# Mutational analysis of a minibinder against a Haladaptatus cupin

Target, a cupin domain-containing protein from Haladaptatus (possibly a single domain of it): MTDPDPVVRRADDIEYEAVGAAEGMEKGVLIGDEQDAPNFAIRRFTLEPGAEVPEHTNEVEHEQYVLEGEYVVGIDGEEYEVEAGDSLLVPAGVVHWYRNESDVPGAFLCAVPNGDDEIRLV

Starting binder, 64 residues: QVRFSEDELEEFQRLYRRLLRANRAARRNPGDERAARRYRRLRAEMRAMFRENPEARRYYSNLP

Modelled complex:
Amino acid sequence: MTDPDPVVRRADDIEYEAVGAAEGMEKGVLIGDEQDAPNFAIRRFTLEPGAEVPEHTNEVEHEQYVLEGEYVVGIDGEEYEVEAGDSLLVPAGVVHWYRNESDVPGAFLCAVPNGDDEIRLV
Amino acid sequence: QVRFSEDELEEFQRLYRRLLRANRAARRNPGDERAARRYRRLRAEMRAMFRENPEARRYYSNLP
């Protein structure tokens, strides 16, 4: 398969969309399928003050880096207070959630592997 | 945005919560075959419902 072309996307050109099952979360795909990224996508998520993202699982792991603010992440039954500069791994199939209890916006980068349906549970 | 009735949404939410509880039980007790079977059964049921309603799948699959 041919290599993708080099691309630079400007911050103002990223389109953000509300995440339907969450309250106060938006998602922007920075580099992903539309750029023919071959192995993974990088997304930026925002958490408004008071945002709540319900418990859920994903079929692939998520590597994250906190860009702004501070908030709480529940992962596999444990709570973690995170702040800008922190890194975290949410393993595939692990129940997790997010809650921004502060009065400032939060944001994080999230890297995910491309379309992998492989199940990594029990 | 969900394109199904309030009753359907409530039913999806109830099944999803049961699936999450079964997931946690199976992960906390990896040798418990009963917990593993319950999780797999609920997961199959949820996948079947998502096949019948792609909008519900999209609604839940966009969470990070």

The site examined combined target strands bearing Met25, Phe45, Tyr98 and Phe108 with loops around Ala21, His56, Asp76 and Val95. All structures and effects on binding were computed, not measured. Each mutant of the binder was compared with the parent, the best design up to that point.

## The binder's helices and tail

Y16Q/N62F/L63N altered helix 1, helix 3 and the C-terminal tail. The starting binder had no reliable pose, so the old residues had no assignable contacts. The predicted effect on binding was a reduction. The mutant also lacked a dependable placement, leaving the cause unclear.

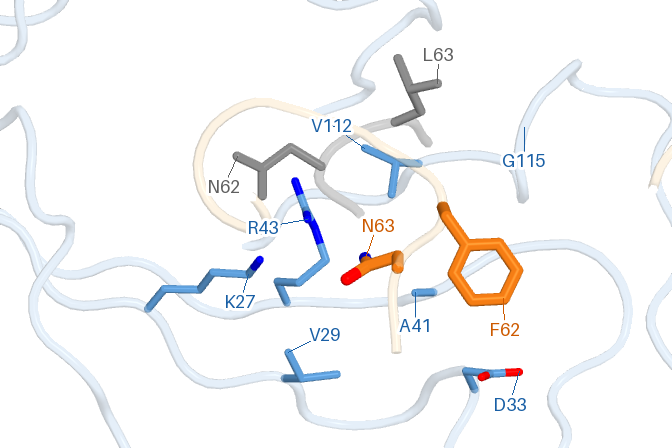
L63N and N62F near target Lys27, Asp33 and Arg43, with the old binder overlaid on the new pose; old side chains are gray, new ones orange and target residues blue. Only one of the repeated predictions is pictured each time, with dashes for its possible hydrogen bonds; the text counts only contacts that most of the models share.

A26I/R43V/L63N/P64F changed helices 1 and 2 and the tail, again at positions without known partners. Upon these mutations, the complex was predicted to form less readily. No trustworthy contacts emerged to explain why.

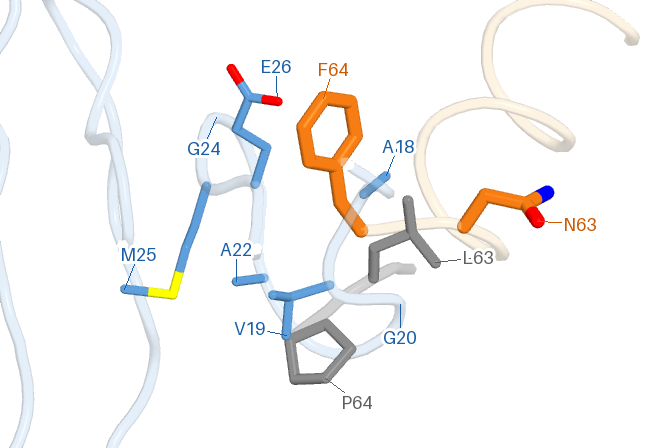
P64F and L63N near target Val19, Ala22 and Met25, with the old binder overlaid on the new pose.

A26G/N62Y/L63R put glycine in helix 1 and larger side chains near the end of the still unplaced binder. Put simply, it was expected to stick less tightly. Its position remained uncertain, although glycine generally destabilizes helices and may have contributed.

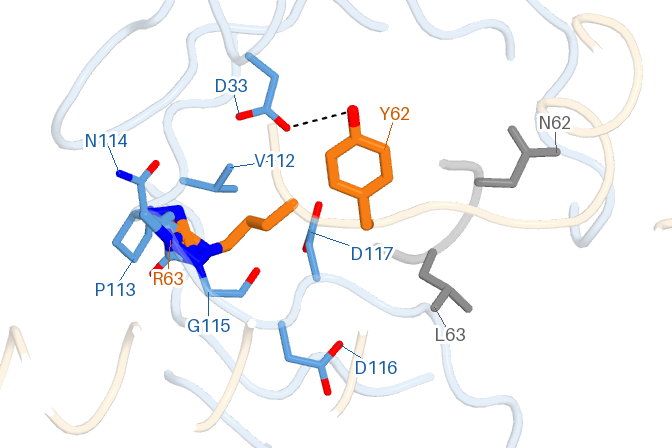
L63R and N62Y near target Asp33, Val112 and Asp116, with the old binder overlaid on the new pose.

L20M/R24I/Y39F/E52R replaced residues in helices 1 and 2 that had no established contacts. Predicted recognition of the target was better, and this mutant became the parent. It adopted a defined pose, with binder Met20 against target Glu55, His56, Thr57 and Val95, and binder Ile24 against target Asp76, Gly77 and Val95. Binder Phe39 and Arg52 made no lasting contact. A nonpolar helix face covering target Val95 plausibly helped, though no mutation was tested alone.

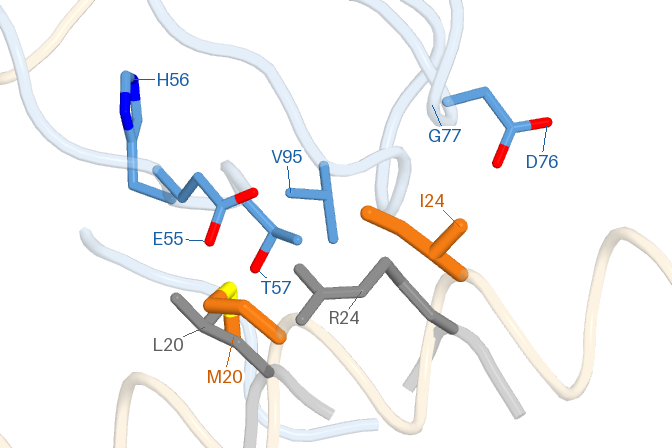
L20M and R24I beside target Glu55, His56, Asp76 and Val95.

## Contacts with the target's loops

M20F/F39Y/Y60G changed binder Met20, on the target's Glu55–Thr57 loop and Val95; Phe39, which had no steady partner; and Tyr60, which lay against target Ala21, Pro54 and Ile119. The computed effect on binding was a large reduction, and the pose became uncertain. A rigid ring may have crowded position 20, while glycine removed the side chain that packed at position 60.

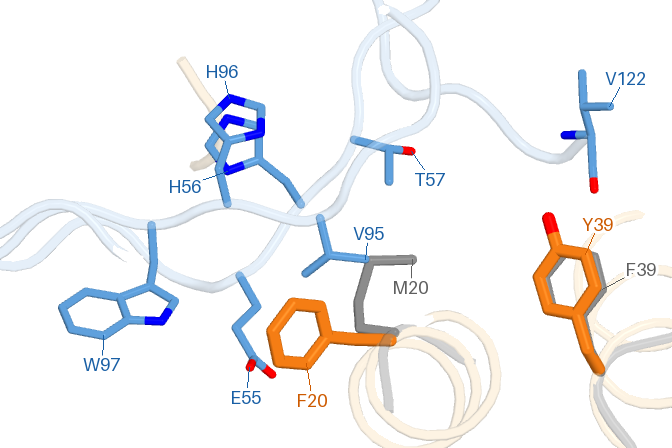
M20F and F39Y overlaid on the parent's pose, with target Glu55, His56, Val95 and Val122.

R21T replaced a helix 1 arginine that formed a salt bridge with target Glu55. Upon this mutation, the modelled complex formed less readily and had no reliable geometry. Threonine is short, uncharged and less suited to helices, so this parent probably depended on the ion pair, on arginine's helix preference, or on both.

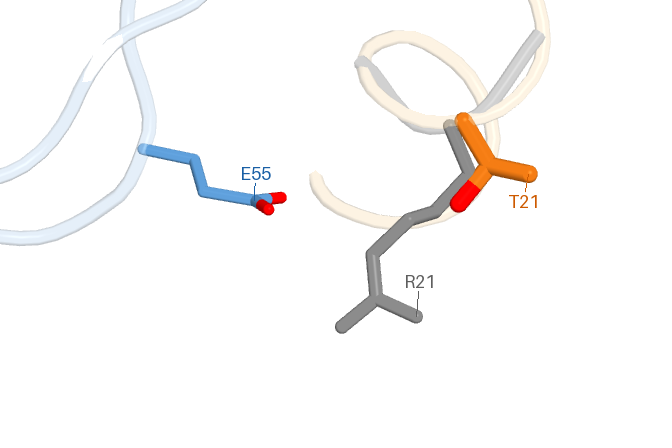
R21T beside target Glu55.

M20E/F39L/R43Y/F50V combined a change at binder Met20, next to target Glu55 and Val95, with changes in helix 2. There, Phe39 had no steady partner, Arg43 grazed target Leu121 and Phe50 packed against it. The mutant was predicted to stick far less tightly and could not be placed with confidence. A carboxylate beside target Glu55 was a likely liability, and the smaller binder Val50 may have cost packing.

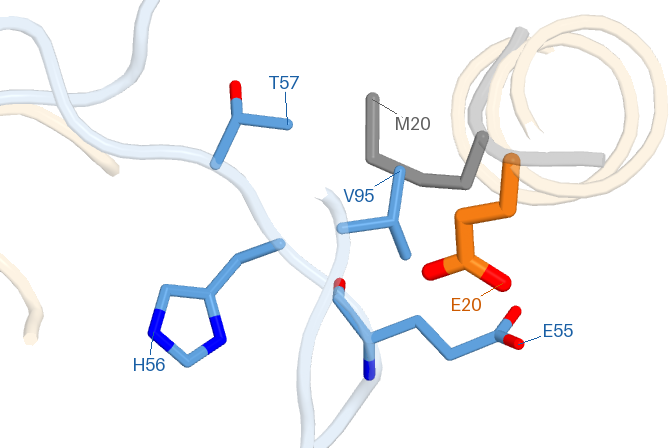
M20E overlaid on the parent's pose, with target Glu55, His56, Thr57 and Val95.

R27D reversed the charge of binder Arg27, which paired with target Asp76 and also packed against Val94. Predicted recognition was poorer, with no settled pose. Aspartate presumably turned attraction to target Asp76 into repulsion and lacked arginine's reach for packing.

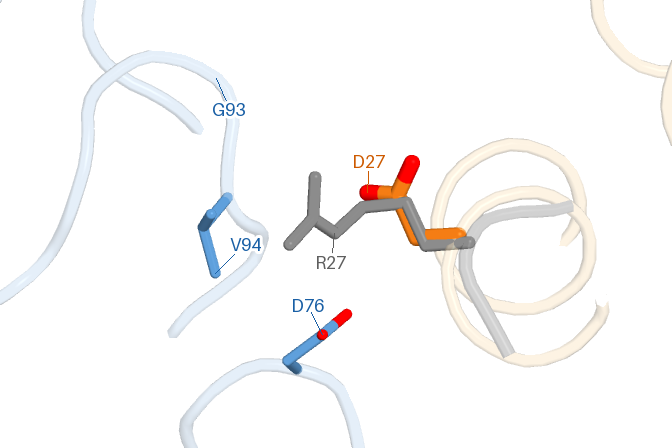
R27D overlaid on the parent's pose, with target Asp76, Gly93 and Val94.

## Helix 3, the tail and helix 1

F39M/Y60S/S61H replaced the binder's noncontacting Phe39, its Tyr60 on target Ala21, Pro54 and Ile119, and its Ser61, which brushed target Glu118. The predicted effect was a large reduction in binding, with no dependable pose. As with glycine, a small residue at position 60 probably left a nonpolar patch uncovered, though the other mutations may have contributed.

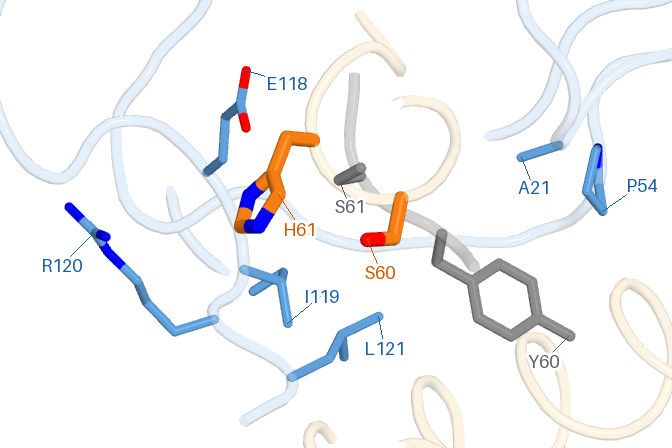
S61H and Y60S near target Ala21, Pro54, Glu118 and Ile119.

R27V/R47N/Y60F/P64V altered binder Arg27, paired with target Asp76; Arg47, lightly touching target Leu121 and Val122; Tyr60, on the target's Ala21 patch; and Pro64. This terminal proline sat among target Met25, Phe45, Tyr98 and Phe108, its backbone hydrogen-bonded to target His56, His96 and Tyr98. The complex was predicted to form less readily, and its arrangement was unresolved. Losing the salt bridge or the proline's fit could each account for this, so phenylalanine at position 60 could not be judged separately.

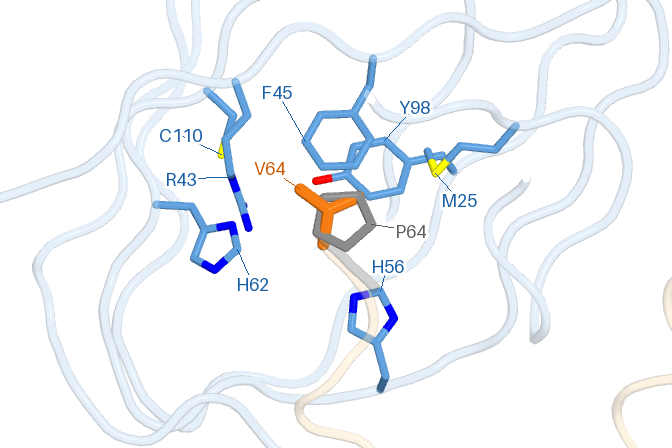
P64V among target Met25, Phe45, His56 and Tyr98.

I24K/R43Y/L63S/P64A changed binder Ile24, on target Asp76, Gly77 and Val95; Arg43, at the edge of target Leu121; the pocket-bound Pro64; and Leu63. The leucine packed against target Ala21 and His56, with a backbone hydrogen bond to target Asn58. This binder was expected to stick much less tightly, and no clear pose remained. Shrinking both tail residues probably sacrificed burial, and any attraction between binder Lys24 and target Asp76 did not compensate.

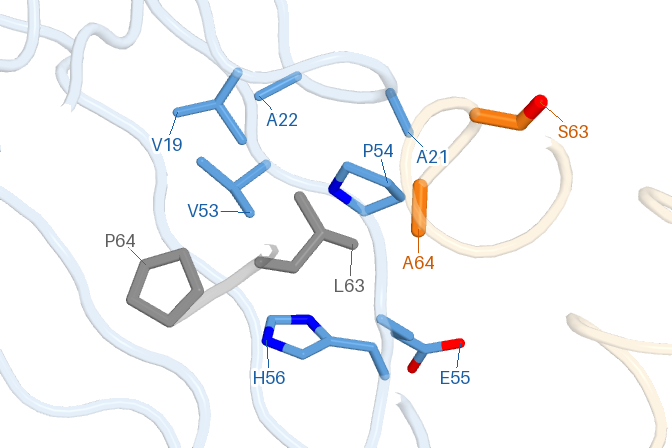
P64A and L63S overlaid on the parent's pose, with target Ala21, Pro54 and His56.

L19S/R21G/R27K/R57F replaced binder Leu19, which skimmed target Leu121, and the arginines bridging to target Glu55 (Arg21), Asp76 (Arg27) and Glu59, Asp116 and Glu118 (Arg57). Computed recognition was far poorer, and the binder's placement became unreliable. Lysine kept the charge at position 27, but neutralizing positions 21 and 57 likely weakened attraction to this acidic surface.

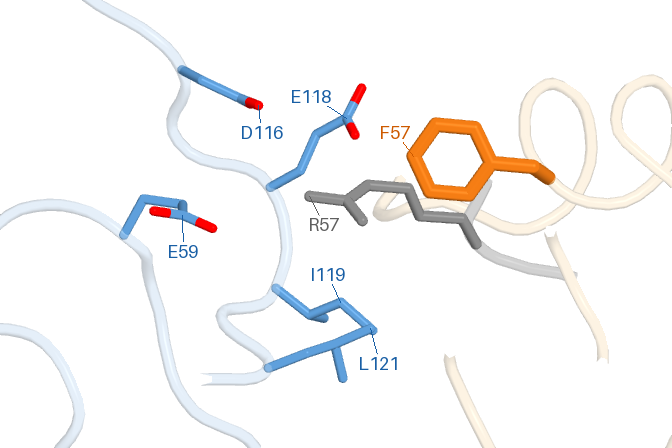
R57F overlaid on the parent's pose, with target Glu59, Asp116 and Glu118.

Y16N/R28K/Y60W changed binder Tyr16, against target His56 and Ile119; Arg28, bonded to target Glu78 and the Asp76 backbone; and Tyr60, on target Ala21, Pro54 and Ile119. The predicted effect was an improvement, and all three mutations were carried forward. Binder Asn16 hydrogen-bonded to the target's Glu55 backbone, Lys28 kept the arginine's contacts, and Trp60 covered target Ala21 and Pro54. Binder Tyr59 also gained packing and a hydrogen bond at target Gly20. The amide and the broader ring may have suited these loops better, but their contributions were not separated.

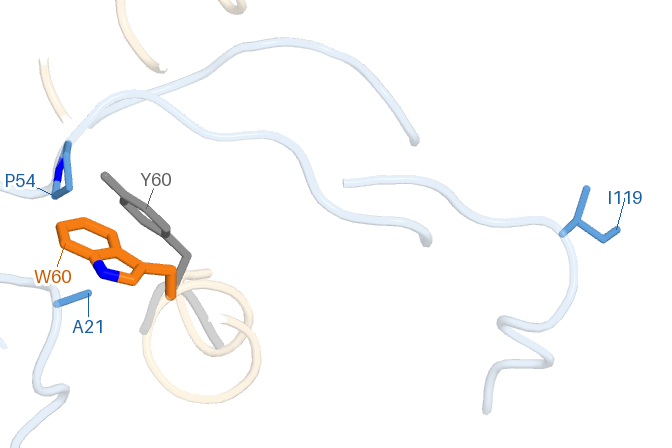
Y60W beside target Ala21, Pro54 and Ile119.

## The central pocket and the Gly20–Ala22 loop

R43Q/L63M/P64N replaced binder Arg43, on target Val122; Leu63, on target Ala21, Ala22, Pro54 and His56; and Pro64, in the aromatic pocket. The modelled complex formed less readily. Binder Gln43 only grazed its partner, and Met63 lost contact with target Ala22 and the backbone bond to Asn58. Binder Asn64 bonded to target Arg43 and Asn58 in place of the proline's pocket contacts, suggesting that these polar interactions were a poor exchange.

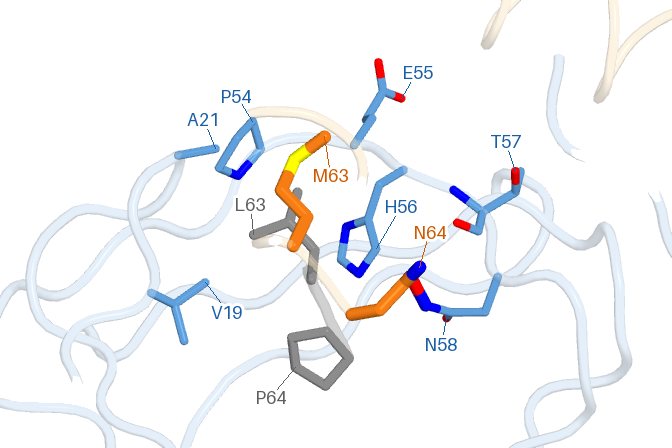
P64N and L63M near target Ala21, Pro54, His56 and Asn58.

Y59E replaced the helix 3 tyrosine that packed against target Gly20 and Ala21 and hydrogen-bonded to the Gly20 backbone. The binder was predicted to stick far more tightly, and it became the parent. Binder Glu59 itself scarcely reached target Ala21. However, binder Gln1 formed a backbone hydrogen bond with target Gly20, binder Val2 packed on target Ala21, and binder Trp60 reached target His56, while binder Lys28 lost its bond to the target's Asp76 backbone. The gain was probably indirect, with removal of the ring allowing neighbouring residues to settle against the target.

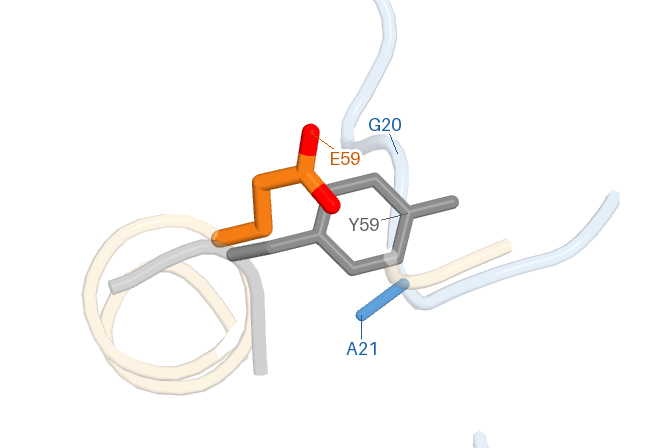
Y59E beside target Gly20 and Ala21.

R47Y/W60M/P64F altered binder Arg47, in slight contact with target Val122; Trp60, on target Ala21, Pro54 and His56; and the pocket-bound Pro64. Predicted recognition was much poorer, without a credible pose. Both methionine and phenylalanine are nonpolar, suggesting that shape mattered as well as hydrophobicity at one or both positions.

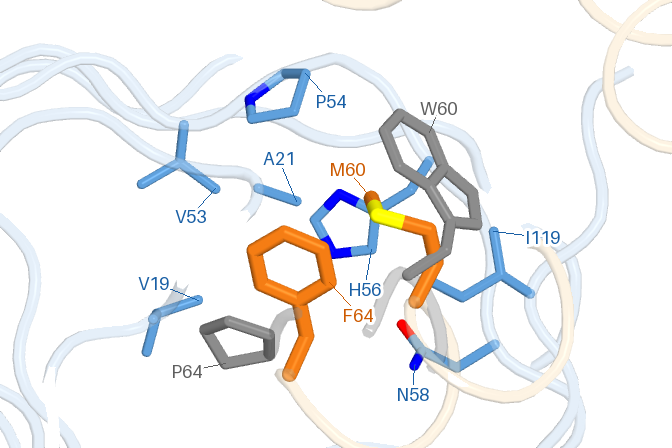
P64F and W60M near target Ala21, Pro54, His56 and Asn58.

R21H/E59Q/L63W/P64V changed binder Arg21, by then without a steady partner; Glu59, at the fringe of target Ala21; Leu63, between the target's Ala21 and His56 loops; and Pro64 in the pocket. The computed effect was a large reduction, and the pose was lost. Tryptophan may have been too bulky between the loops, and valine lacked proline's backbone constraint.

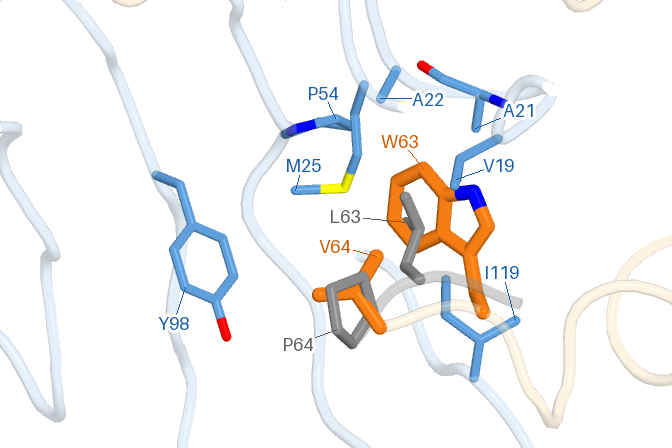
P64V and L63W near target Ala21, Met25, Pro54 and Tyr98.

Q1N/L9A/M20A/N62Q replaced binder Gln1, backbone-bonded to target Gly20; the noncontacting Leu9; Met20, on target Glu55, His56 and Val95; and Asn62, which brushed target Val19, Lys27 and Phe45. The complex was predicted to form about as readily, and the parent was retained. Binder Ala20 still touched target Glu55 and Val95, while Asn1 and Ala9 made no stable contact. Binder Gln62 hydrogen-bonded to target Lys27, and binder Ile24 regained target Gly77. Methionine and the N-terminal bond thus appeared dispensable here, although the new contacts may have offset their loss.

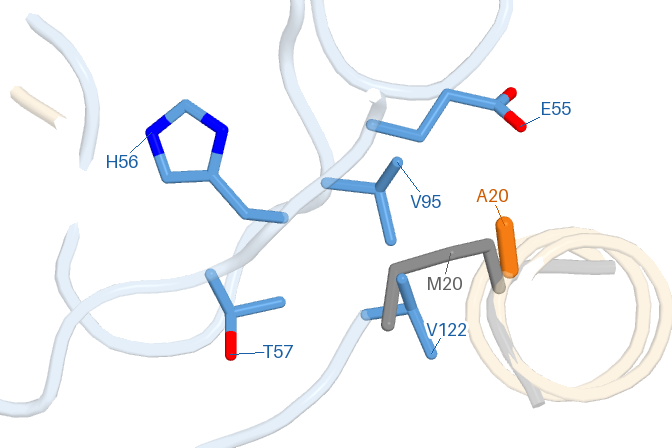
M20A beside target Glu55, His56, Thr57 and Val95.

## What the target favors

The best design carried Y16N/L20M/R24I/R28K/Y39F/E52R/Y59E/Y60W. It had a confidently modelled interface and far better predicted binding than the start.

Its sequence was: QVRFSEDELEEFQRLNRRLMRANIAARKNPGDERAARRFRRLRAEMRAMFRRNPEARREWSNLP

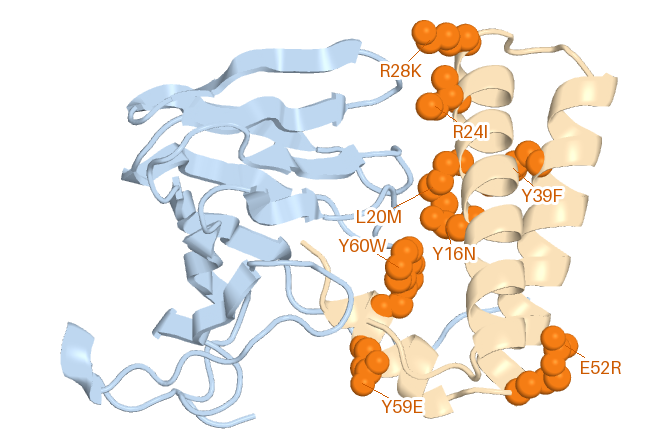
The final complex, with the target pale blue, the binder pale orange and side chains that differ from the start as orange spheres.

The predictions favored a compact, nonpolar binder tail: Pro64 in the target's Met25, Phe45, Tyr98 and Phe108 pocket, with its backbone hydrogen bonds intact, and Leu63 between the target's Ala21 and His56 loops. Every mutant changing either residue fared worse, though each carried several mutations. In helix 3, they favored a broad ring such as Trp60 over target Ala21 and Pro54, and glutamate rather than tyrosine at position 59.

On helix 1, the predictions favored nonpolar side chains near target Val95, with isoleucine at position 24 and methionine or alanine at position 20. Binder Asn16 and Asn23 supplied hydrogen bonds to the target's Glu55 and Gly93 backbones, and binder Arg27 paired with target Asp76. Binder Arg21 mattered in an earlier parent, but its salt bridge did not persist; binder Arg57 likewise ended up beside the like-charged target Arg120.

The clearest substitutions to avoid were aspartate at position 27 and threonine at position 21, each predicted to weaken binding on its own. Combined mutants also argued against bulky or acidic residues at position 20, small ones at position 60 and any replacement of the terminal proline.